The target is the CRISPR-associated endoribonuclease Cas2 from Halobacteria.

Target sequence: MQVIVVYDVPAKRTRIYRKLLRRRLEHLQYSVFFGELTAGQVTAMKNEIESELEPTDSIVVFEFDNPHAFDHTTFGDADEPGSRFT

Starting nanobody, numbered sequentially: QWQLVESGGGLVQAGGSLRLSCTASGFTFSLEDMGWYRQTAGNEREWVAFIRSSGRTSYADSVKGRFTISRDNAKNTVYLQMNSLKPEDTAVYYCAALTLTSGVVFKRNVYWGQGTPVTVSS

The predicted pose of the binder on its target:
């Protein structure tokens, strides 16, 4: 199952979600995380999000059952260290 | 039908204290997360304090150390103890029940009370 997570939270709370999401997903850019998870891993991640959610927070989780439902393309200049992404 | 009724607002001098109360009905109070919001004229309501059904609390930075949220599940009541009040705390204060949306979006939906006005004079 492919998953994209986007969060919109106060700056002081971004570390909470970045730490939480990094356990299972890769940081794509800004507040966007991406990866492939099992159904059990998705459930665990959702439970962790719910446990931290405050009135100021909004988190969106997109789930795709097809393992090739989407791909991503990077545009613009990426500061290389290309060896870290391969 | 969910109902939230605030009380305890009024006029107080800067440095003073007030205790707001909110009595709930129409839902299982002990299972719901509760909060307080406030609104000044011409502005959107801003979150002030949050208390989970577990009793865990969170506060907006502007009120940390001065305001305390608490709940009494036996009385279906949530409280906001406001100490060291400042003129900037002048607002209409709203009790809120904060439910969790399920599915794609994780955020809090808010069910509002009527509001109770608080004025802090300098």
């Amino acid at each position: 199952m492919q998953v994209i997570v986007v969060y919109d939270v106060p700056a002081k709370r971004t570390r909470i979600y970045r730490k939480l999401l990094r356990r299972r997903l890769e940081h794509l850019q800004y507040s966007v995380f991406f990866g492939e998870l099992t159904a059990g891993q998705v459930t665990a991640m959702k439970n962790e999000i719910e446990s931290e959610l405050e009135p100021t927070d909004s988190i969106v989780v997109f789930e795709f059952d097809n393992p090739h439902a989407f791909d991503h393309t990077t545009f613009g200049d990426a500061d290389e260290p290309g060896s870290r992404f391969t | 039908q969910w109902q939230l009724v605030e009380s305890g607002g009024g006029l107080v001098q800067a440095g003073g204290s007030l205790r707001l109360s909110c009595t709930a009905s129409g839902f299982t109070f002990s299972l719901e997360d509760m909060g307080w919001y406030r609104q000044t004229a011409g502005n959107e309501r801003e979150w002030v304090a949050f208390i989970r059904s577990s009793g865990r609390t969170s506060y907006a930075d502007s009120v940390k150390g001065r305001f305390t949220i608490s709940r009494d599940n036996a009385k279906n009541t949530v409280y906001l103890q406001m100490n060291s009040l400042k003129p900037e705390d002048t607002a209409v204060y709203y009790c809120a029940a904060l439910t969790l949306t399920s599915g794609v979006v994780f955020k809090r939906n808010v069910y509002w009370g009527q509001g109770t006005p608080v004025t802090v004079s300098s």

All structures and outcomes here are computed predictions, and none has been confirmed by experiment.

What do G103F and V104F do in the binder's CDR3? Predicted binding is weaker. Originally, Gly103 has no stable contact, while Val104 touches target Phe62 and makes a backbone hydrogen bond with target Val61. The variant cannot be placed reliably, so contacts cannot explain the loss.

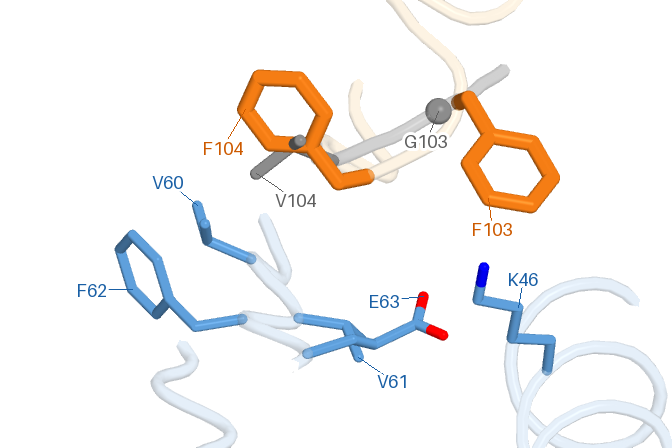
G103F and V104F near target Lys46 and Val60 to Glu63, with old side chains gray, new ones orange and target residues blue. These views use one predicted model apiece and draw its polar contacts as dashes; the text follows the consensus of the predictions, so the two can differ.

How do F50R and S58N fare in CDR2? They weaken predicted binding. In the starting binder, Phe50 rests on target Pro55 and Ser58 hydrogen-bonds to target Glu54. Arginine may be a poor substitute for a ring against proline, but the variant's placement is uncertain.

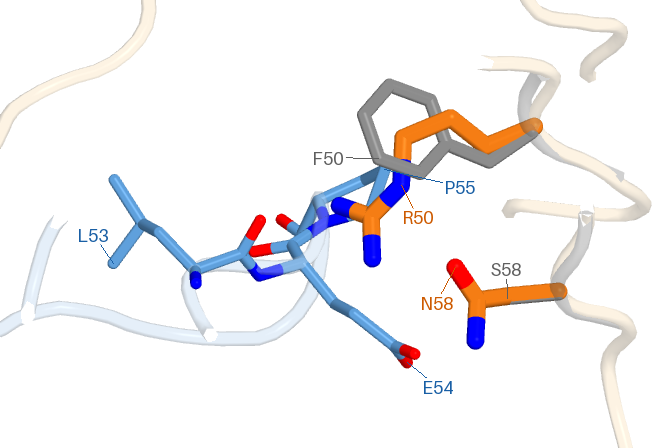
F50R and S58N, overlaid on the earlier pose, near target Leu53, Glu54 and Pro55.

What about L98S with R108N in CDR3? Predicted binding is again weaker. Binder Leu98 and Arg108 both lie against target Pro55, and Arg108 hydrogen-bonds to the backbone of target Leu53. Shorter polar residues might leave the proline uncovered, though no dependable pose emerges to show it.

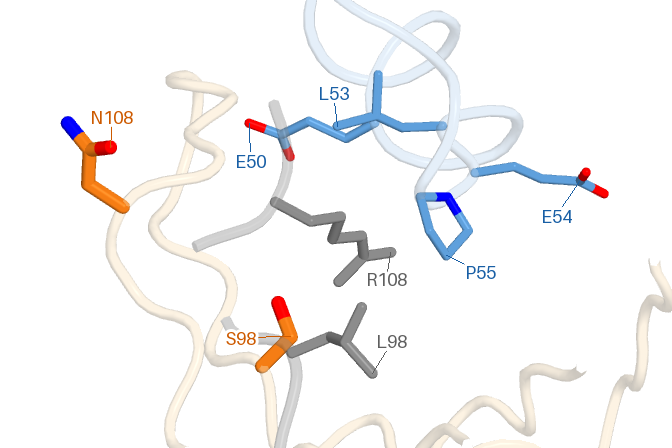
L98S and R108N, overlaid on the earlier pose, near target Glu50 and Leu53 to Pro55.

What happens when V104F is paired with R108Y? Predicted binding is much stronger, and this variant replaces the start as the running best. Binder Phe104 keeps the backbone bond to target Val61 and covers Val60 as well as Phe62. Binder Tyr108 gives up arginine's hydrogen bond but lies along target Leu53, Glu54 and Pro55, while binder Arg52 gains a bond to the backbone of target Glu50. Broader packing probably helps, but neither mutation can take the credit alone.

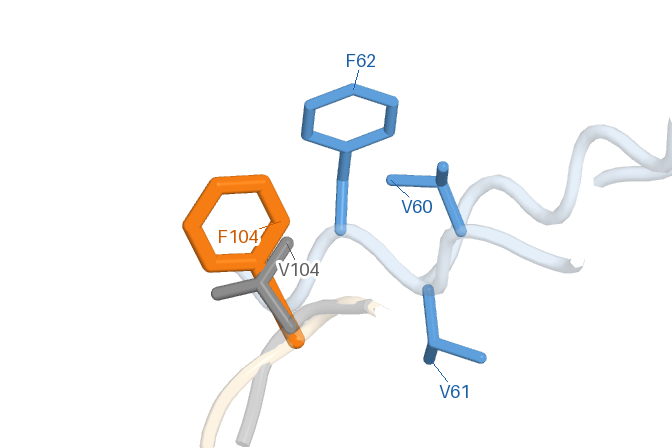
V104F beside target Val60, Val61 and Phe62.

How does Y108W compare? It gives weaker predicted binding. Tryptophan meets the same target loop residues as tyrosine, but binder Ser58 loses its bond to target Glu54, and binder Leu100 leaves target Leu53. The larger ring may nudge nearby contacts out of place.

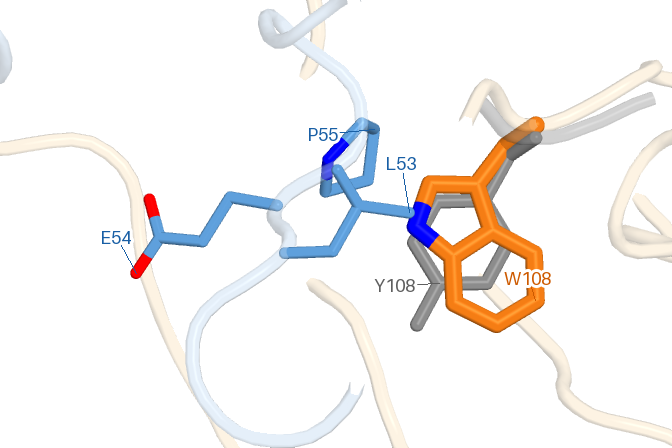
Y108W beside target Leu53, Glu54 and Pro55.

What follows from S58H with F104V? Binding is predicted to be weaker. Binder His58 only grazes target Glu54, where serine makes a hydrogen bond, although binder Trp47 gains contact there. Binder Val104 retains the backbone bond but loses the packing against target Val60 and Phe62. Either loss could matter.

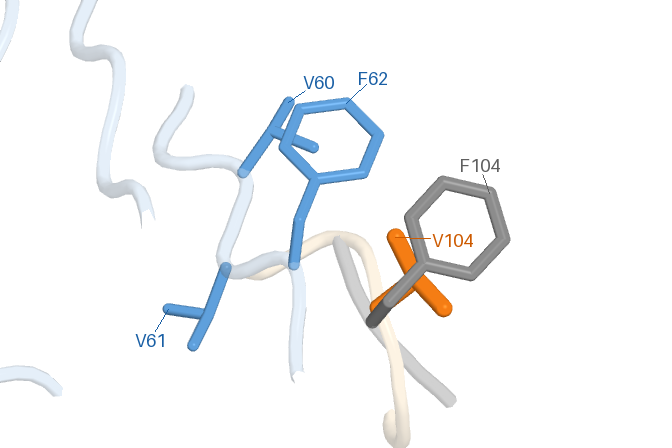
F104V beside target Val60, Val61 and Phe62.

And F104M on its own? Predicted binding is stronger, so Met104 enters the running best. Like phenylalanine, it lies against target Val60 and Phe62 and bonds to the Val61 backbone. Elsewhere, binder Arg56 gains a salt bridge with target Glu52. A flexible nonpolar side chain may fit this strand more easily than a rigid ring.

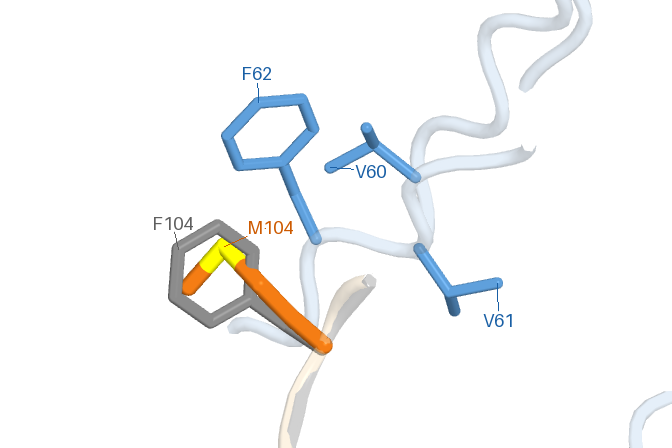
F104M beside target Val60, Val61 and Phe62.

What do G103F and V110P do together? They strengthen predicted binding, and both are carried forward. Binder Phe103 only brushes target Lys46, position 110 has no stable contact before or after, and binder Met104 loses its contact with target Phe62. The contacts do not explain the gain. Removing a glycine and adding a proline could stiffen CDR3 in a useful shape.

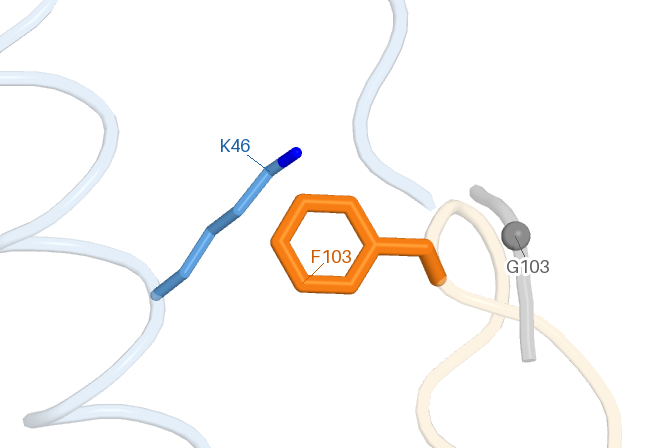
G103F beside target Lys46.

What does F106R do in CDR3? Predicted binding becomes much weaker. Binder Phe106 nestles among target Lys46, Ile49 and Glu50 on a helix, Leu53 in a loop, and Ile59 and Val61 on a strand. Arginine keeps the backbone bond to Ile59 and forms a salt bridge with Glu50, but its packing shrinks to Ile49 and Ile59. The charge pair apparently cannot make up for the lost nonpolar contact.

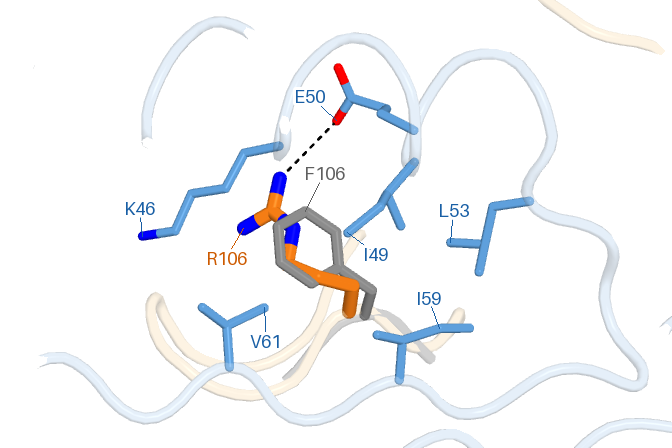
F106R among target Lys46, Ile49, Glu50, Leu53, Ile59 and Val61.

How does F106L fare at the same site? Predicted binding is weaker than for the running best. Leucine preserves the backbone bond, but its side chain packs only against target Ile49. Being nonpolar seems insufficient without the ring's reach.

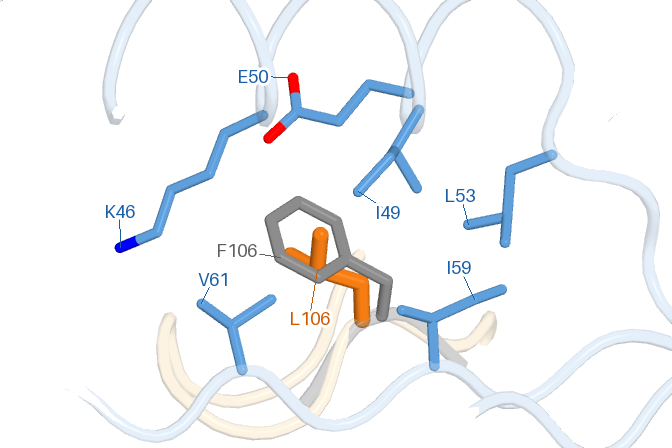
F106L among target Lys46, Ile49, Glu50, Leu53, Ile59 and Val61.

What comes of M104L with V105S? This round yields weaker predicted binding. Binder Met104 and Val105 both press on target Val60, whereas their replacements only skim the strand, and the backbone bond to target Val61 disappears. Either side chain may help hold the backbones together.

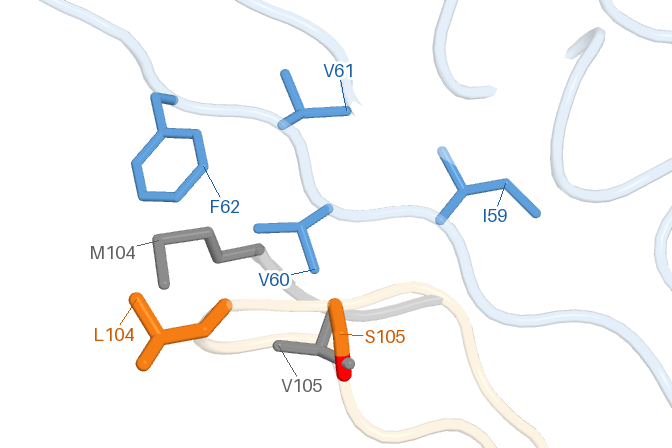
M104L and V105S along target Ile59 to Phe62.

What if F106L comes with K107R? The pair weakens predicted binding. Binder Arg107 leans on target Ser58 just as lysine does, while binder Leu106 again packs only against target Ile49. Since F106L alone is also unfavorable, the missing ring is the likelier cause.

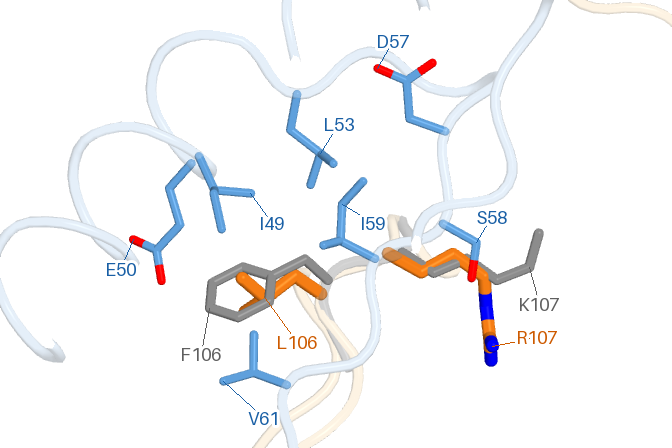
F106L and K107R near target Ile49, Leu53, Ser58 and Ile59.

What is the effect of F106H? Predicted binding is weaker. Histidine keeps the backbone bond, touches target Lys46, Ile59 and Val61, and hydrogen-bonds to Glu50, but loses Ile49 and Leu53. A smaller, polar ring probably suits these nonpolar target residues less well.

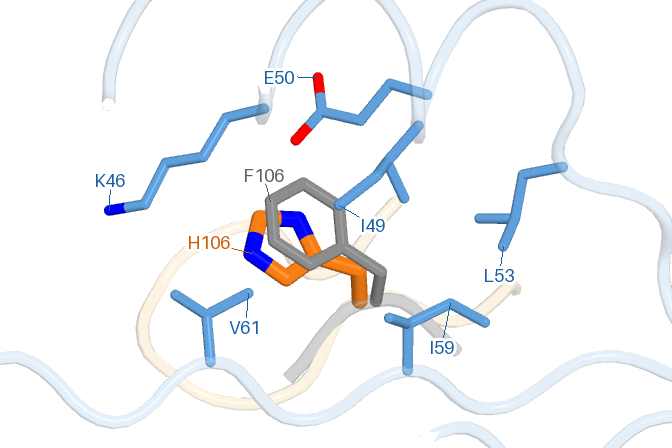
F106H among target Lys46, Ile49, Glu50, Leu53, Ile59 and Val61.

Back in CDR2, what do F50N and R52N do? They make predicted binding much weaker. Binder Asn50 still meets target Pro55, but binder Asn52 loses arginine's hydrogen bonds to the backbone of target Glu50, Ser51 and Leu53. Binder Arg56 also lets go of target Ser51. Asparagine is probably too short to reach the carbonyls at this helix end, though F50N may contribute too.

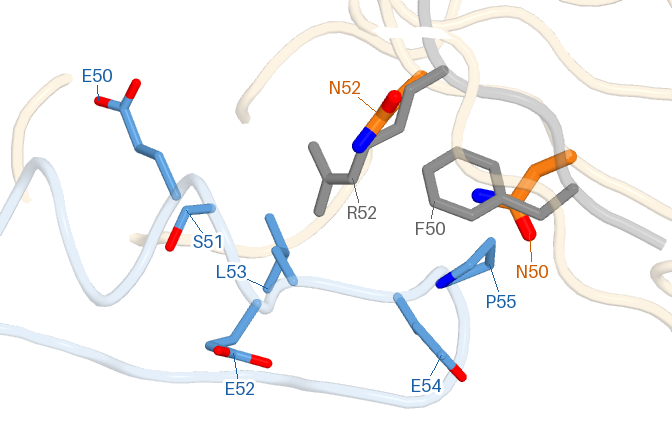
F50N and R52N near target Glu50 to Pro55.

How do K107R and Y108R fare together? Much weaker binding is predicted. Binder Arg107 now hydrogen-bonds to target Ser58, and binder Arg108 touches target Leu53 and Pro55 but no longer Glu54. Together with the earlier round containing R108Y, this suggests that tyrosine's flat face suits the loop, although neither round isolates it.

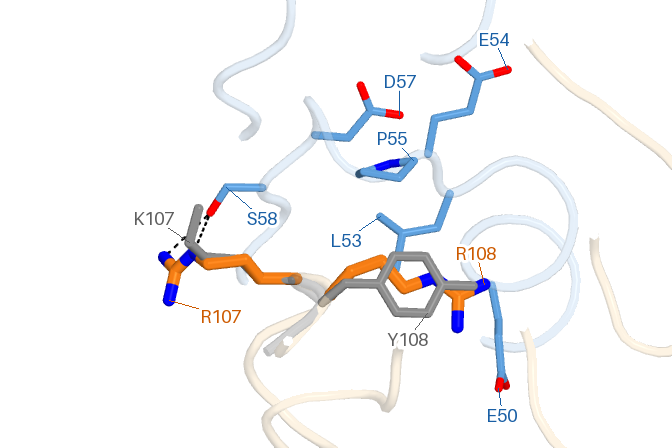
K107R and Y108R near target Leu53, Glu54, Pro55 and Ser58.

What about S58P with M104I? Predicted binding comes out weaker. Binder Pro58 touches target Glu54 but has no hydroxyl to bond with it. Binder Ile104 keeps its backbone bond yet loses target Val60, and binder Arg52 loses its bond to target Ser51. Any of these losses may contribute.

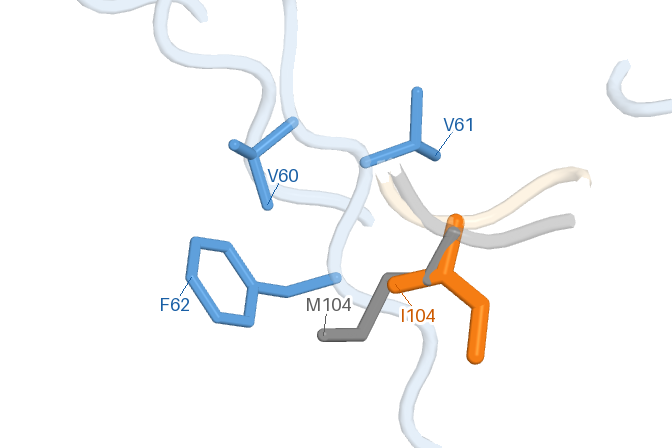
M104I beside target Val60, Val61 and Phe62.

What results from L98Y with F103M? Predicted binding is much weaker. Binder Tyr98 contacts target Pro55 more fully than leucine does, and binder Met103 grazes target Lys46 as phenylalanine does. These contacts leave the large drop unexplained.

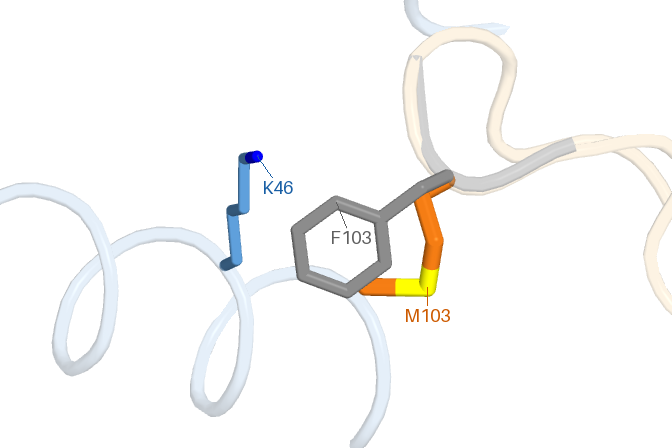
F103M beside target Lys46.

How does the binder respond to F50V and L98F? Its predicted binding is much weaker. Binder Val50 scarcely reaches target Pro55, and binder Phe98 remains as marginal there as leucine. Among other shifts, binder Trp47 trades target Thr56 for Glu54, and binder Arg52 loses its bond to target Ser51. A ring at 98 apparently cannot replace one at 50.

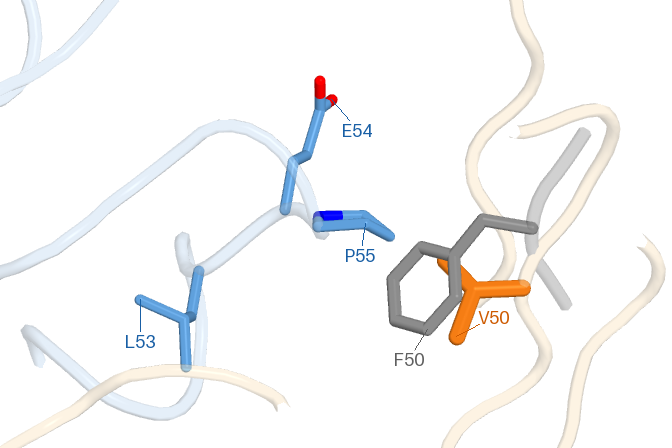
F50V near target Leu53, Glu54 and Pro55.

What do F50T and F103Y do? They leave predicted binding much weaker. Binder Thr50 makes only glancing contact with target Pro55, while binder Tyr103 stays at the fringe by target Lys46. Uncovering the proline is a plausible cause, but position 50 is never changed alone.

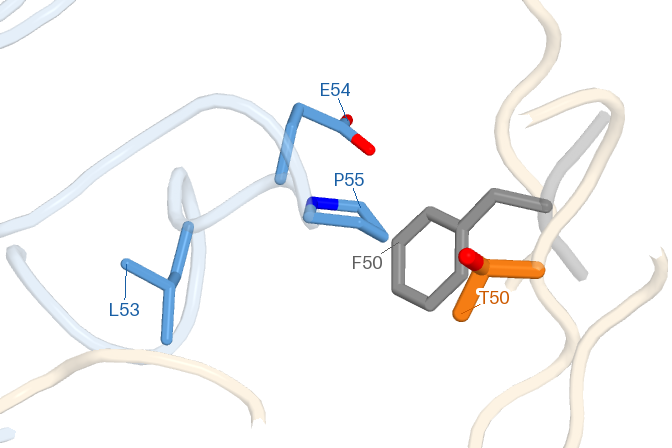
F50T near target Leu53, Glu54 and Pro55.

The best design overall carries G103F, V104M, R108Y and V110P. Its interface is modelled with confidence, and its predicted binding is much stronger than that of the start.

Its sequence: QWQLVESGGGLVQAGGSLRLSCTASGFTFSLEDMGWYRQTAGNEREWVAFIRSSGRTSYADSVKGRFTISRDNAKNTVYLQMNSLKPEDTAVYYCAALTLTSFMVFKYNPYWGQGTPVTVSS

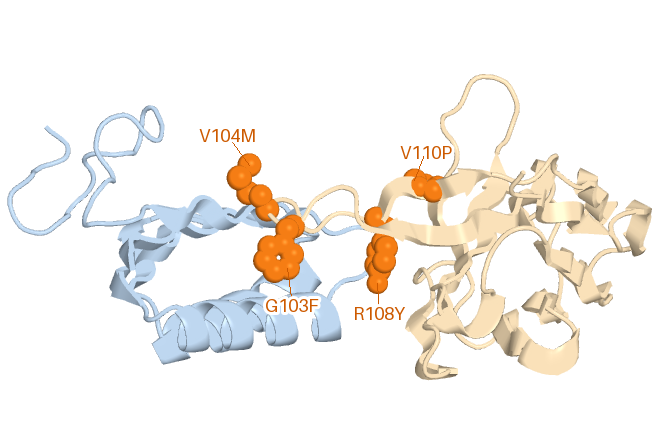
The whole complex, with the target pale blue, the binder pale orange and side chains that differ from the start as orange spheres.

Against this target, the predictions favor a CDR3 that pairs its backbone with the target strand at Ile59 and Val61 and covers the surrounding nonpolar surface. The clearest preference is for binder Phe106, whose ring spans helix and strand. Leucine, histidine and arginine all do worse, even when they add a polar bond. At binder position 104, flexible methionine is preferred to phenylalanine, with nonpolar Val105 beside it. At 108, tyrosine suits the target's Leu53 to Pro55 loop better than bulkier tryptophan.

Evidence from paired mutations is less specific. It favors keeping binder Phe50 against target Pro55, the long hydrogen-bond donor Arg52 at the end of the target helix, and the binder's small Ser58 bonded to target Glu54. Binder Phe103 and Pro110 help as a pair despite little direct contact, and every variant replacing binder Leu98 does worse. The predictions argue against shrinking the rings at binder positions 50 and 106, putting branched side chains at 104, or trading broad packing for an extra salt bridge or hydrogen bond.